The target is a ParB/Sulfiredoxin domain-containing protein from Bacteroidota, possibly a single domain of it.

Target sequence: MGKLTAIEIHEILNKHNVELAPTQAKLSIPIINRIYKKMVLGIDFNKIKVCGKLIIDGHHRYVSSIIANIEIGKTKTRKNKATIMYKWSEVKFVTTDWDRASKIKRINLMDAKYNDIPLEKIVEMTK

Starting antibody Fv, with heavy and light chains each numbered sequentially: VH: QVQLQQSGPELVRPGVSVKISCKGSGYDFSIYAMHWVKQSHAESLEWIGVIFPRFGVTNYNQKFKDKATMTVDISSSTAYLELARLTSEDSAIYYCARNLNKKRTIGYWGQGTLVTVSS VL: DIVMTQTPKFLLVSAGDKVTITCKASQSVNKKLTWYQQKPGQSPKLLIYYASERHTGVPDRFTGSGYGTDFTFTISTVQAEDLAVYFCQQDYLTTPTFGGGTKVEIK

Computed backbone of the complex, before any changes:
């Protein structure tokens, strides 16, 4: 099973001519990959939060939705004075997993219950 | 214009396997998920699974998990379905089908591949 | 799996008649319900998605409605070229399933 690389993510984002801009300078590839694989299973995710063209919350979900070619819902929110707009070319996609194993297990259980699918299926697809 | 061109009919004996193909044209093959659907008779459609071509990630209908294997070759814009250990129950028309843009809805269908398993 | 029960199985109608087909899901599929048309010797063709959204190029006489478990597909004034089998399909959960089909014949 293939893995996402930073180069591939940048190429995908460039190809899709994405409309929203990030407000984070780093994103975790392992998190993007787990969300992407859940989207393959047909799992829906909550709306991301935006202010104009800026992503305020939900960067990993947004990137995964572009990779999967599955639209994700958006809801309006406020930015604050510390909010910084980046270009996608400035975002570093790092290989460090920001989620610990206990958090991943809890999220998988919640997603399985919410979507009425076996936990084993989510665990298998997100390894 | 989106087109899905499938390989021709297969007549096979029980116990062997068959691999059918689906070539996608008129779009970027790597972006869109490809589904496979079995039609056993005029009123029986069953979803086999979906493959996301970029990384070959799959989701199978549990019924077909041990029967079907989906793969892709992005360089040739071709998806494949392999059916193992064929029996007469596997005789059917097999369709490839592509999602609408940004949706899970199937919007485009291949012409179908007839698989006949002779006793 | 979500079972899709489609009724009737068969309709024989005259051109100009109204056709009504229903599809009932064994549990809620929200609005993730799709209608396909399959003419003799052809592959399925998308007509309606998200219960009521007509796909590009589909004539106005084809409509869909419903939410949750009960869905209706209507051809307001059926035409000779509408002879086909019609299928509903849900994709709410991870395993899409189809209704058993409705064959529509024109006198």
């Amino acid at each position: 099973m293939g893995k996402l690389t930073a180069i591939e993510i940048h190429e995908i984002l460039n190809k899709h001519n994405v409309e929203l801009a990030p407000t984070q300078a780093k994103l975790s590839i392992p998190i993007i990959n787990r969300i992407y694989k859940k989207m393959v299973l047909g799992i829906d995710f909550n709306k991301i939060k935006v202010c104009g063209k800026l992503i305020i919350d939900g960067h990993h979900r947004y990137v995964s939705s572009i990779i999967a070619n599955i639209e994700i819902g958006k809801t309006k929110t406020r930015k604050n004075k510390a909010t910084i707009m980046y270009k996608w070319s400035e975002v570093k996609f790092v290989t460090t997993d920001w989620d610990r194993a206990s958090k991943i297990k809890r999220i998988n259980l919640m997603d399985a219950k919410y979507n009425d699918i076996p936990l084993e299926k989510i665990v298998e697809m997100t390894k | 214009q989106v087109q899905l061109q499938q390989s021709g009919p297969e007549l096979v004996r029980p116990g062997v396997s068959v691999k059918i193909s689906c070539k996608g044209s008129g779009y970027d093959f790597s972006i869109y998920a490809m589904h496979w659907v079995k039609q056993s008779h005029a009123e029986s459609l069953e979803w086999i699974g979906v493959i996301f071509p970029r990384f070959g990630v799959t989701n199978y209908n549990q019924k077909f998990k041990d029967k079907a294997t989906m793969t892709v070759d992005i360089s040739s814009s071709t998806a494949y379905l392999e059916l193992a250990r064929l029996t007469s129950e596997d005789s059917a028309i097999y369709y490839c089908a592509r999602n609408l843009n940004k949706k899970r809805t199937i919007g485009y269908w291949g012409q179908g591949t007839l698989v006949t398993v002779s006793s | 799996d979500i079972v899709m029960t489609q009724t009737p199985k068969f309709l024989l109608v005259s051109a100009g008649d109204k056709v009504t087909i229903t599809c009932k899901a064994s549990q809620s599929v929200n609005k993730k319900l799709t209608w396909y048309q399959q003419k003799p010797g052809q592959s399925p063709k998308l007509l309606i998605y998200y219960a009521s959204e007509r796909h590009t190029g589909v004539p106005d006489r084809f409509t869909g409605s419903g939410y949750g478990t009960d869905f209706t597909f209507t051809i307001s004034t059926v035409q000779a070229e509408d002879l086909a089998v019609y299928f509903c399909q849900q994709d709410y959960l991870t395993t899409p399933t189809f209704g058993g089909g409705t064959k529509v014949e024109i006198k």

All structures and outcomes here are computed, so even plausible effects on binding are predictions and not measurements.

Q: What happens in the first trial, when heavy p.Phe55Leu is made in CDR-H2 of the starting design?

A: Predicted binding is essentially unchanged, and the starting design remains the parent, the best design so far, on which each edit is made. Heavy Phe55 lies against target Gly2, Lys3, Leu4, Glu8 and Tyr36. Leucine keeps the packing with Leu4 and Tyr36 and forms a backbone hydrogen bond with Gly2, while light Thr94 picks up target Met125. A smaller hydrophobic side chain appears to cover the important part of this patch.

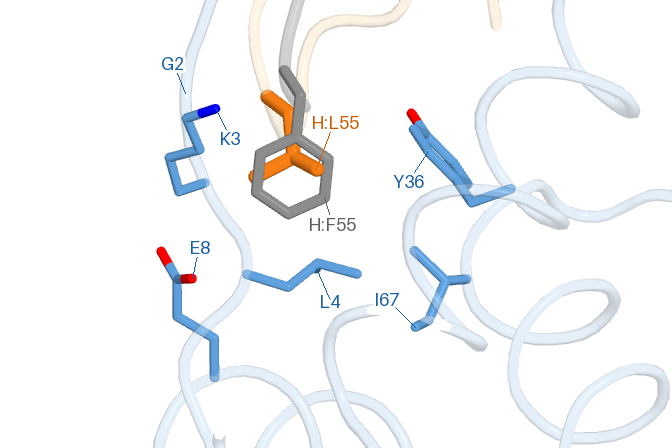
Heavy p.Phe55Leu near target Leu4, Glu8 and Tyr36, with the old side chain in gray, the new one in orange and target residues in blue. These views use one predicted model apiece and draw its polar contacts as dashes; the text counts only contacts that most of the models share.

Q: How does the same exchange fare elsewhere in CDR-H2, as heavy p.Phe52Leu?

A: It underperforms the parent in silico and is dropped. Heavy Phe52 rests on target Val40 and Ala68. Leucine still reaches Val40 and now meets Lys37, but it leaves Ala68, and nearby heavy Val57 loses its own contact with Val40. Light Thr94 again gains target Met125. The broad, flat ring probably spans this nonpolar surface in a way that a shorter, branched side chain cannot.

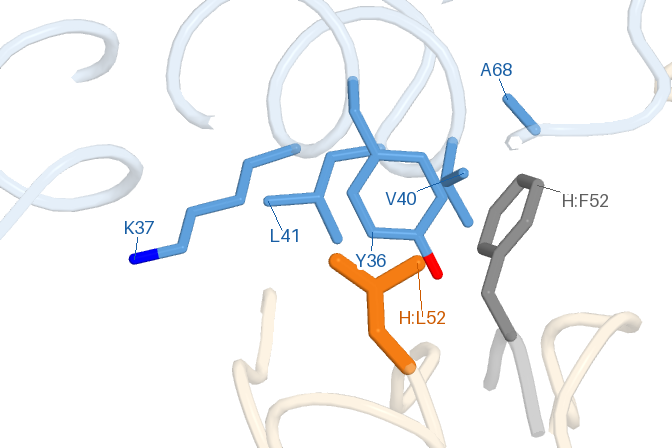
Heavy p.Phe52Leu with target Lys37, Val40 and Ala68.

Q: What does light p.Thr94Met do in CDR-L3?

A: The edit is computed to be about neutral, so threonine stays. Light Thr94 only grazes target Lys121, whereas the longer methionine packs against both Lys121 and Met125. Elsewhere, the salt bridge between heavy Lys103 and target Glu71 disappears. The gain and loss may cancel, or neither may matter much.

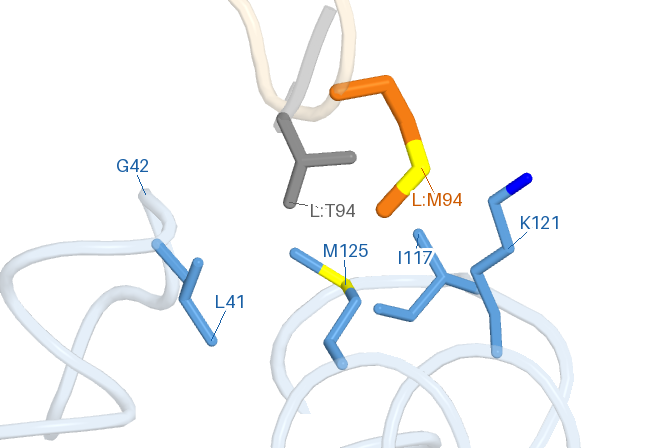
Light p.Thr94Met with target Ile117, Lys121 and Met125.

Q: How does heavy p.Phe55Met compare with the parent?

A: The two are about level by the score, and the parent is kept. Methionine gives up the ring's contacts with target Gly2, Lys3 and Glu8 but holds on to Leu4 and Tyr36. Leucine preserves that same pair, which suggests that hydrophobic contact with these residues is the main job of heavy position 55.

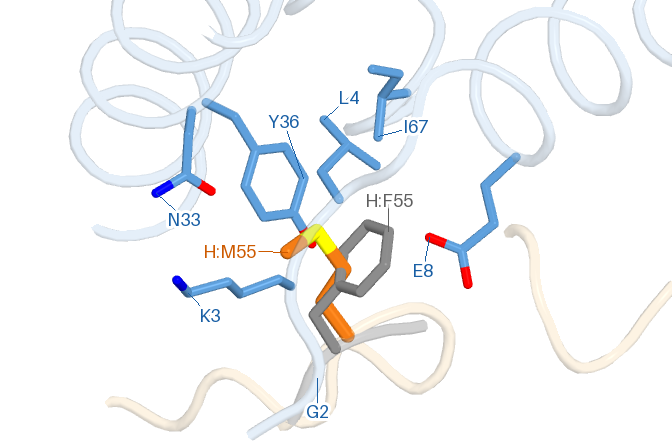
Heavy p.Phe55Met with target Leu4, Glu8 and Tyr36.

Q: What follows from heavy p.Lys102Met in CDR-H3?

A: Predicted binding hardly changes, and the edit is not adopted. Heavy Lys102 makes backbone-to-backbone hydrogen bonds with target Asn69 and Glu71 and packs against Glu71. Methionine keeps all of this, adds another backbone-mediated bond to Asn69, and also packs against Asn69 and Ile70. Light Tyr50 gains a hydrogen bond and packing with target Glu71, while heavy Arg104 loses its salt bridge to target Asp44. The positive charge at heavy position 102 seems dispensable when a similarly long, flexible side chain takes over.

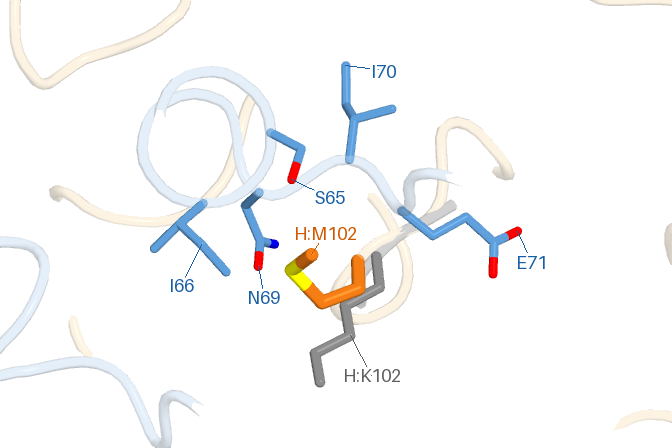
Heavy p.Lys102Met with target Asn69, Ile70 and Glu71.

Q: And what of heavy p.Lys102Asp at the same position?

A: This edit is computed to be unfavorable, and lysine stays. Aspartate retains backbone hydrogen bonding to target Asn69 and Glu71 but no longer packs against Glu71. Heavy Lys103 also loses its salt bridge to that glutamate, although light Thr94 gains target Met125. The likely difficulty is that aspartate is too short to lie along Glu71, and its negative charge beside the glutamate may add to the cost.

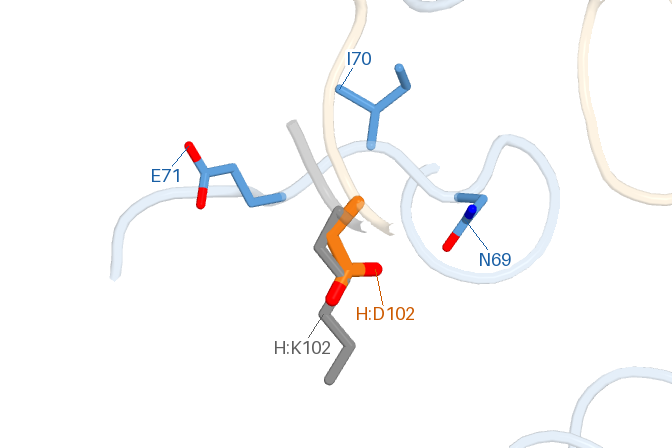
Heavy p.Lys102Asp with target Asn69, Ile70 and Glu71.

Q: What is the effect of heavy p.Val57Thr in CDR-H2?

A: Predicted binding is improved, and this design becomes the parent. Heavy Val57 packs only against target Val40. Threonine has nearly the same shape, with a hydroxyl in place of a methyl group, so it keeps Val40 while packing against target Tyr36 and hydrogen bonding to it. Heavy Asn59 also gains a hydrogen bond to the backbone of target Val40. The benefit plausibly comes from giving the tyrosine a polar partner without sacrificing the existing fit.

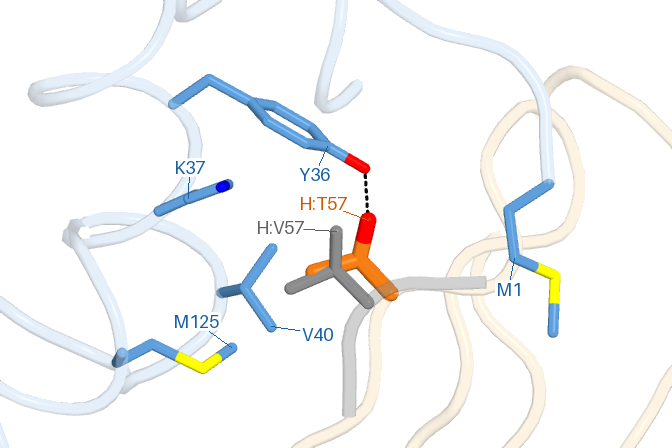
Heavy p.Val57Thr with target Tyr36 and Val40.

Q: With heavy Thr57 in place, how does heavy p.Phe55Leu fare?

A: Once more predicted binding is about the same, and phenylalanine is retained. In this parent the ring touches target Gly2, Leu4, Glu8, Ile12 and Tyr36, while leucine packs on Leu4 and Tyr36 and bonds to Gly2 through the backbone. Heavy Thr57 gains target Met1, and light Leu93 gains target Ile117. Heavy Asn59 loses its packing with target Val40 and its hydrogen bonds to Val40 and Lys121, so those contacts appear replaceable.

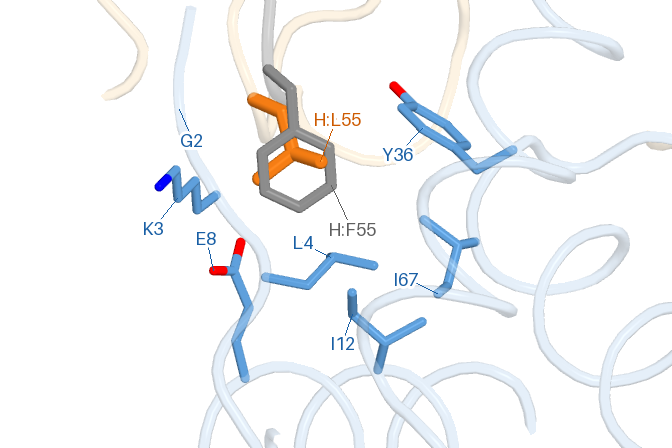
Heavy p.Phe55Leu in the Thr57 parent, with target Gly2, Leu4, Ile12 and Tyr36.

Q: What happens when heavy p.Asn101Gly removes a side chain from CDR-H3?

A: The design performs much like the parent in silico and does not replace it. Heavy Asn101 hydrogen bonds to target Asn69, which glycine only brushes. Next door, heavy Lys102 trades its backbone hydrogen bond with Asn69 for packing against it. These bonds may contribute little overall, as can happen when water is an equally good partner for a polar group.

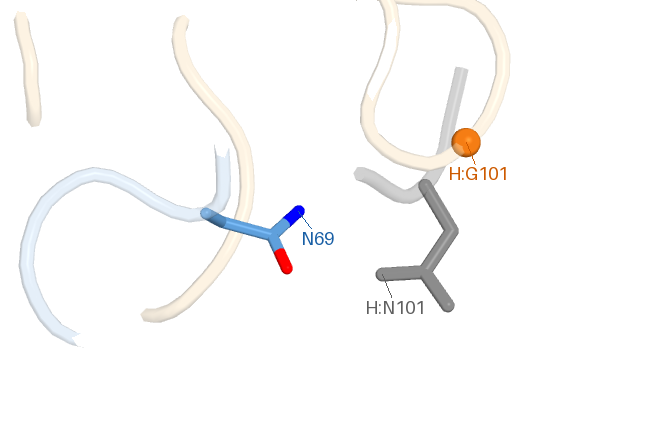
Heavy p.Asn101Gly with target Asn69.

Q: What does light p.Tyr50Trp do in CDR-L2?

A: It is computed to make little difference, and the parent stands. Light Tyr50 offers a hydrogen bond to target Glu71, whereas tryptophan lacks the hydroxyl and makes no lasting contact with the target. This bond, too, seems to be optional.

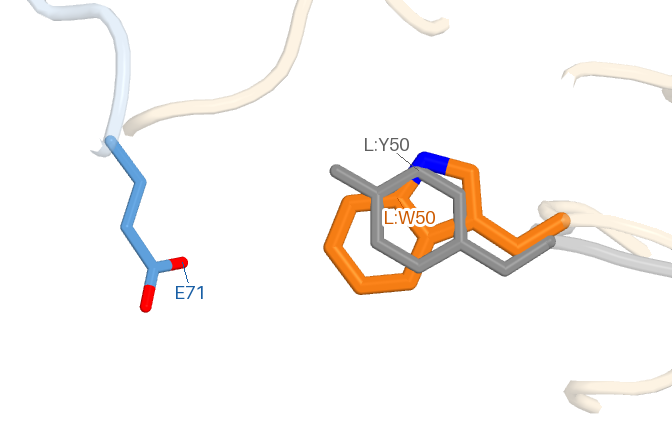
Light p.Tyr50Trp with target Glu71.

Q: How does the design respond to heavy p.Arg104Ile in CDR-H3?

A: Predicted binding is sharply reduced, and the edit is discarded. Heavy Arg104 hydrogen bonds to the backbone of target Met39 and Ile43 and packs against Gly42 and Ile70. Isoleucine has no side-chain hydrogen bond donor and keeps only the Gly42 contact. The losses extend into CDR-H2: heavy Phe52 leaves target Ala68, heavy Phe55 leaves target Glu8, and heavy Thr57 loses its bond to target Tyr36. Arginine appears to be an anchor that helps seat the rest of the interface.

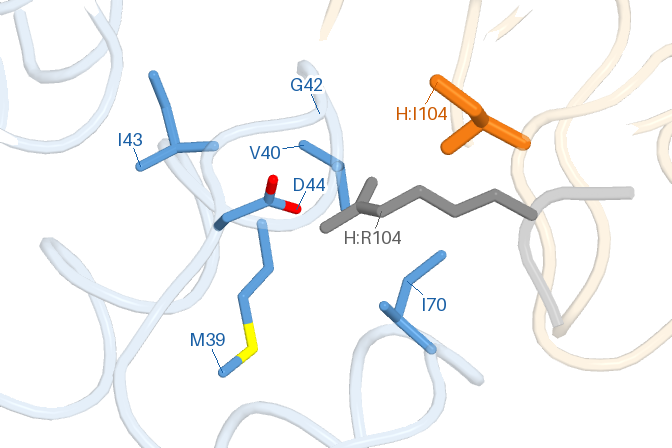
Heavy p.Arg104Ile with target Met39, Gly42, Ile43 and Ile70.

Q: What about a polar ring at that position, with heavy p.Arg104His?

A: It is far inferior to the parent by the score, so arginine stays. Histidine keeps the bond to the target Met39 backbone and packs against Val40, Gly42 and Ile70, but the bond to Ile43 is gone. Heavy Phe52 and Phe55 again lose target Ala68 and Glu8, respectively. Heavy Lys102 gains packing with target Asn69, and heavy Arg54 moves away from the like charge of target Lys15, but neither change compensates. Taken with isoleucine, this suggests that the site needs arginine's reach and its positively charged guanidinium group, which can donate to several backbone carbonyls at once.

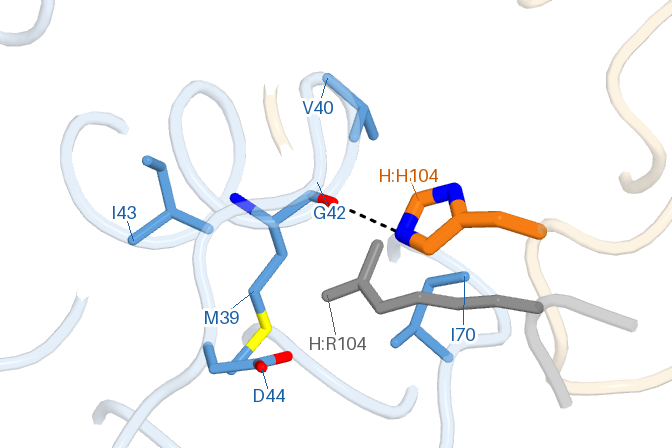
Heavy p.Arg104His with target Met39, Val40, Gly42, Ile43 and Ile70.

Q: What is the result of heavy p.Lys102His?

A: The edit underperforms in silico and is not carried forward. Histidine preserves the backbone bonds to target Asn69 and Glu71 and adds a hydrogen bond to Asn69, but it loses lysine's packing against Glu71. Light Thr94 gains target Met125, while the contacts of heavy Phe52, Phe55 and Thr57 with target Ala68, Glu8 and Tyr36, respectively, are lost or reduced. Lysine and methionine both lie along Glu71, and aspartate and histidine do not, so length and flexibility are the likeliest requirements here.

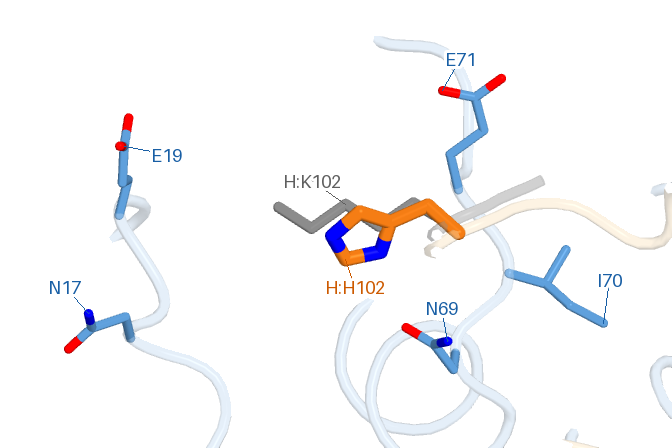
Heavy p.Lys102His with target Asn69, Ile70 and Glu71.

Q: What comes of heavy p.Ile106Met, further along CDR-H3?

A: It outperforms the parent in silico and becomes the new parent, keeping heavy Thr57. Neither isoleucine nor methionine makes steady contact with the target, so the contacts do not explain the gain. An effect on the shape or internal packing of the loop is possible, but that is conjecture.

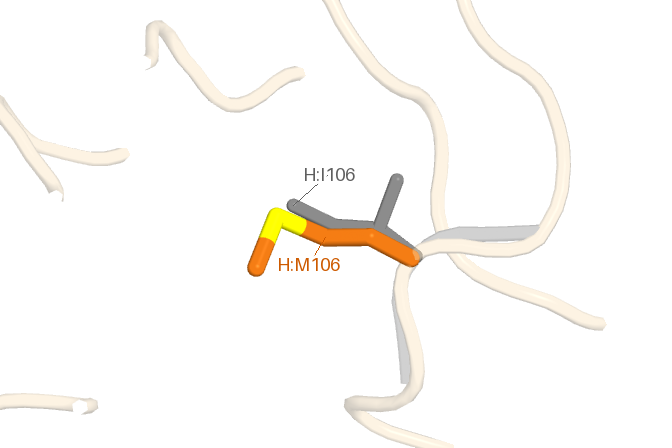
Heavy p.Ile106Met, with no target residue close enough to be drawn.

Q: How does a charge reversal in CDR-H1, heavy p.Asp28Arg, turn out?

A: The design is inferior by the score, and aspartate is kept. Heavy Asp28 forms a salt bridge with target Lys15. Arginine packs against that lysine but brings a positive charge close to it. Exchanging attraction for repulsion is the probable cause, especially as heavy Arg54 already sits near the same lysine.

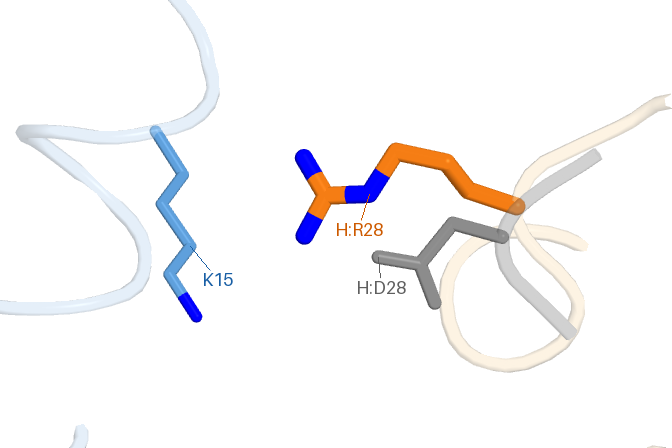
Heavy p.Asp28Arg with target Lys15.

Q: What does a larger ring do in CDR-H2, with heavy p.Phe55Trp?

A: Predicted binding is reduced, and the parent is retained. Heavy Phe55 here packs against target Leu4, Glu8 and Tyr36. Tryptophan keeps these, extends to Met1, Gly2, Ile12 and Ile67, and hydrogen bonds to Glu8. However, heavy Asn59 loses its bond to the target Leu41 backbone, and light Thr94 leaves target Gly42 and Ile117. Since leucine and methionine are tolerated, the extra bulk may be shifting the antibody out of its preferred position. A wider local footprint need not make a better interface.

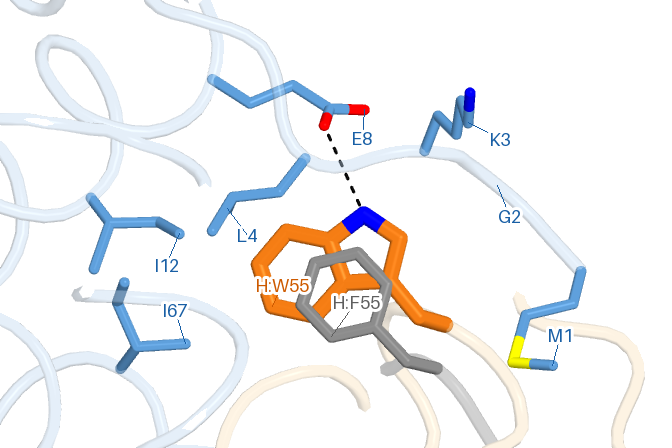
Heavy p.Phe55Trp with target Met1, Leu4, Glu8, Ile12 and Ile67.

The best design overall carries heavy p.Val57Thr and heavy p.Ile106Met. It outperforms the starting design in silico, and its interface is predicted with confidence.

Final sequence: VH: QVQLQQSGPELVRPGVSVKISCKGSGYDFSIYAMHWVKQSHAESLEWIGVIFPRFGTTNYNQKFKDKATMTVDISSSTAYLELARLTSEDSAIYYCARNLNKKRTMGYWGQGTLVTVSS VL: DIVMTQTPKFLLVSAGDKVTITCKASQSVNKKLTWYQQKPGQSPKLLIYYASERHTGVPDRFTGSGYGTDFTFTISTVQAEDLAVYFCQQDYLTTPTFGGGTKVEIK

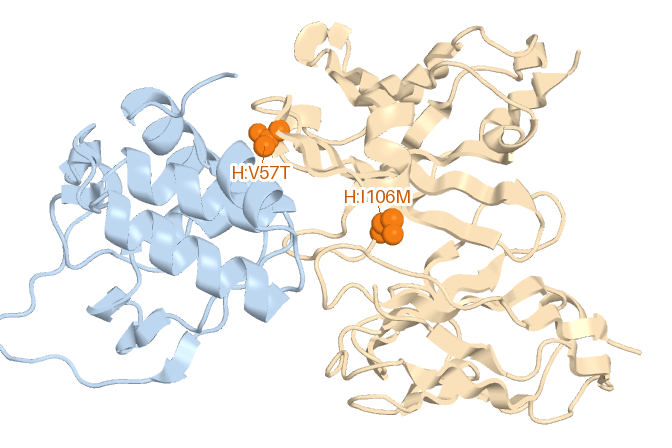
The whole final complex, with the target in pale blue, the binder in pale orange and the side chains that differ from the start as orange spheres.

For this target, the predictions favor an interface carried mainly by the heavy chain. They depend most on arginine at heavy 104, bonded to the backbone of target Met39 and Ile43. They also favor phenylalanine at heavy 52 over target Val40 and Ala68, threonine at heavy 57 bonded to target Tyr36, and aspartate at heavy 28 facing target Lys15. Heavy 55 suits a medium-sized hydrophobic side chain against target Leu4 and Tyr36, and heavy 102 suits a long, flexible one along target Glu71. Methionine is preferred to isoleucine at heavy 106, for reasons the contacts leave open.

Heavy 101, light 50 and light 94 each tolerate the one replacement tried, with no predicted gain. The predictions argue against replacing heavy Arg104, shrinking heavy Phe52, enlarging heavy Phe55 to tryptophan, putting aspartate or histidine at heavy 102, and turning heavy 28 positive beside target Lys15.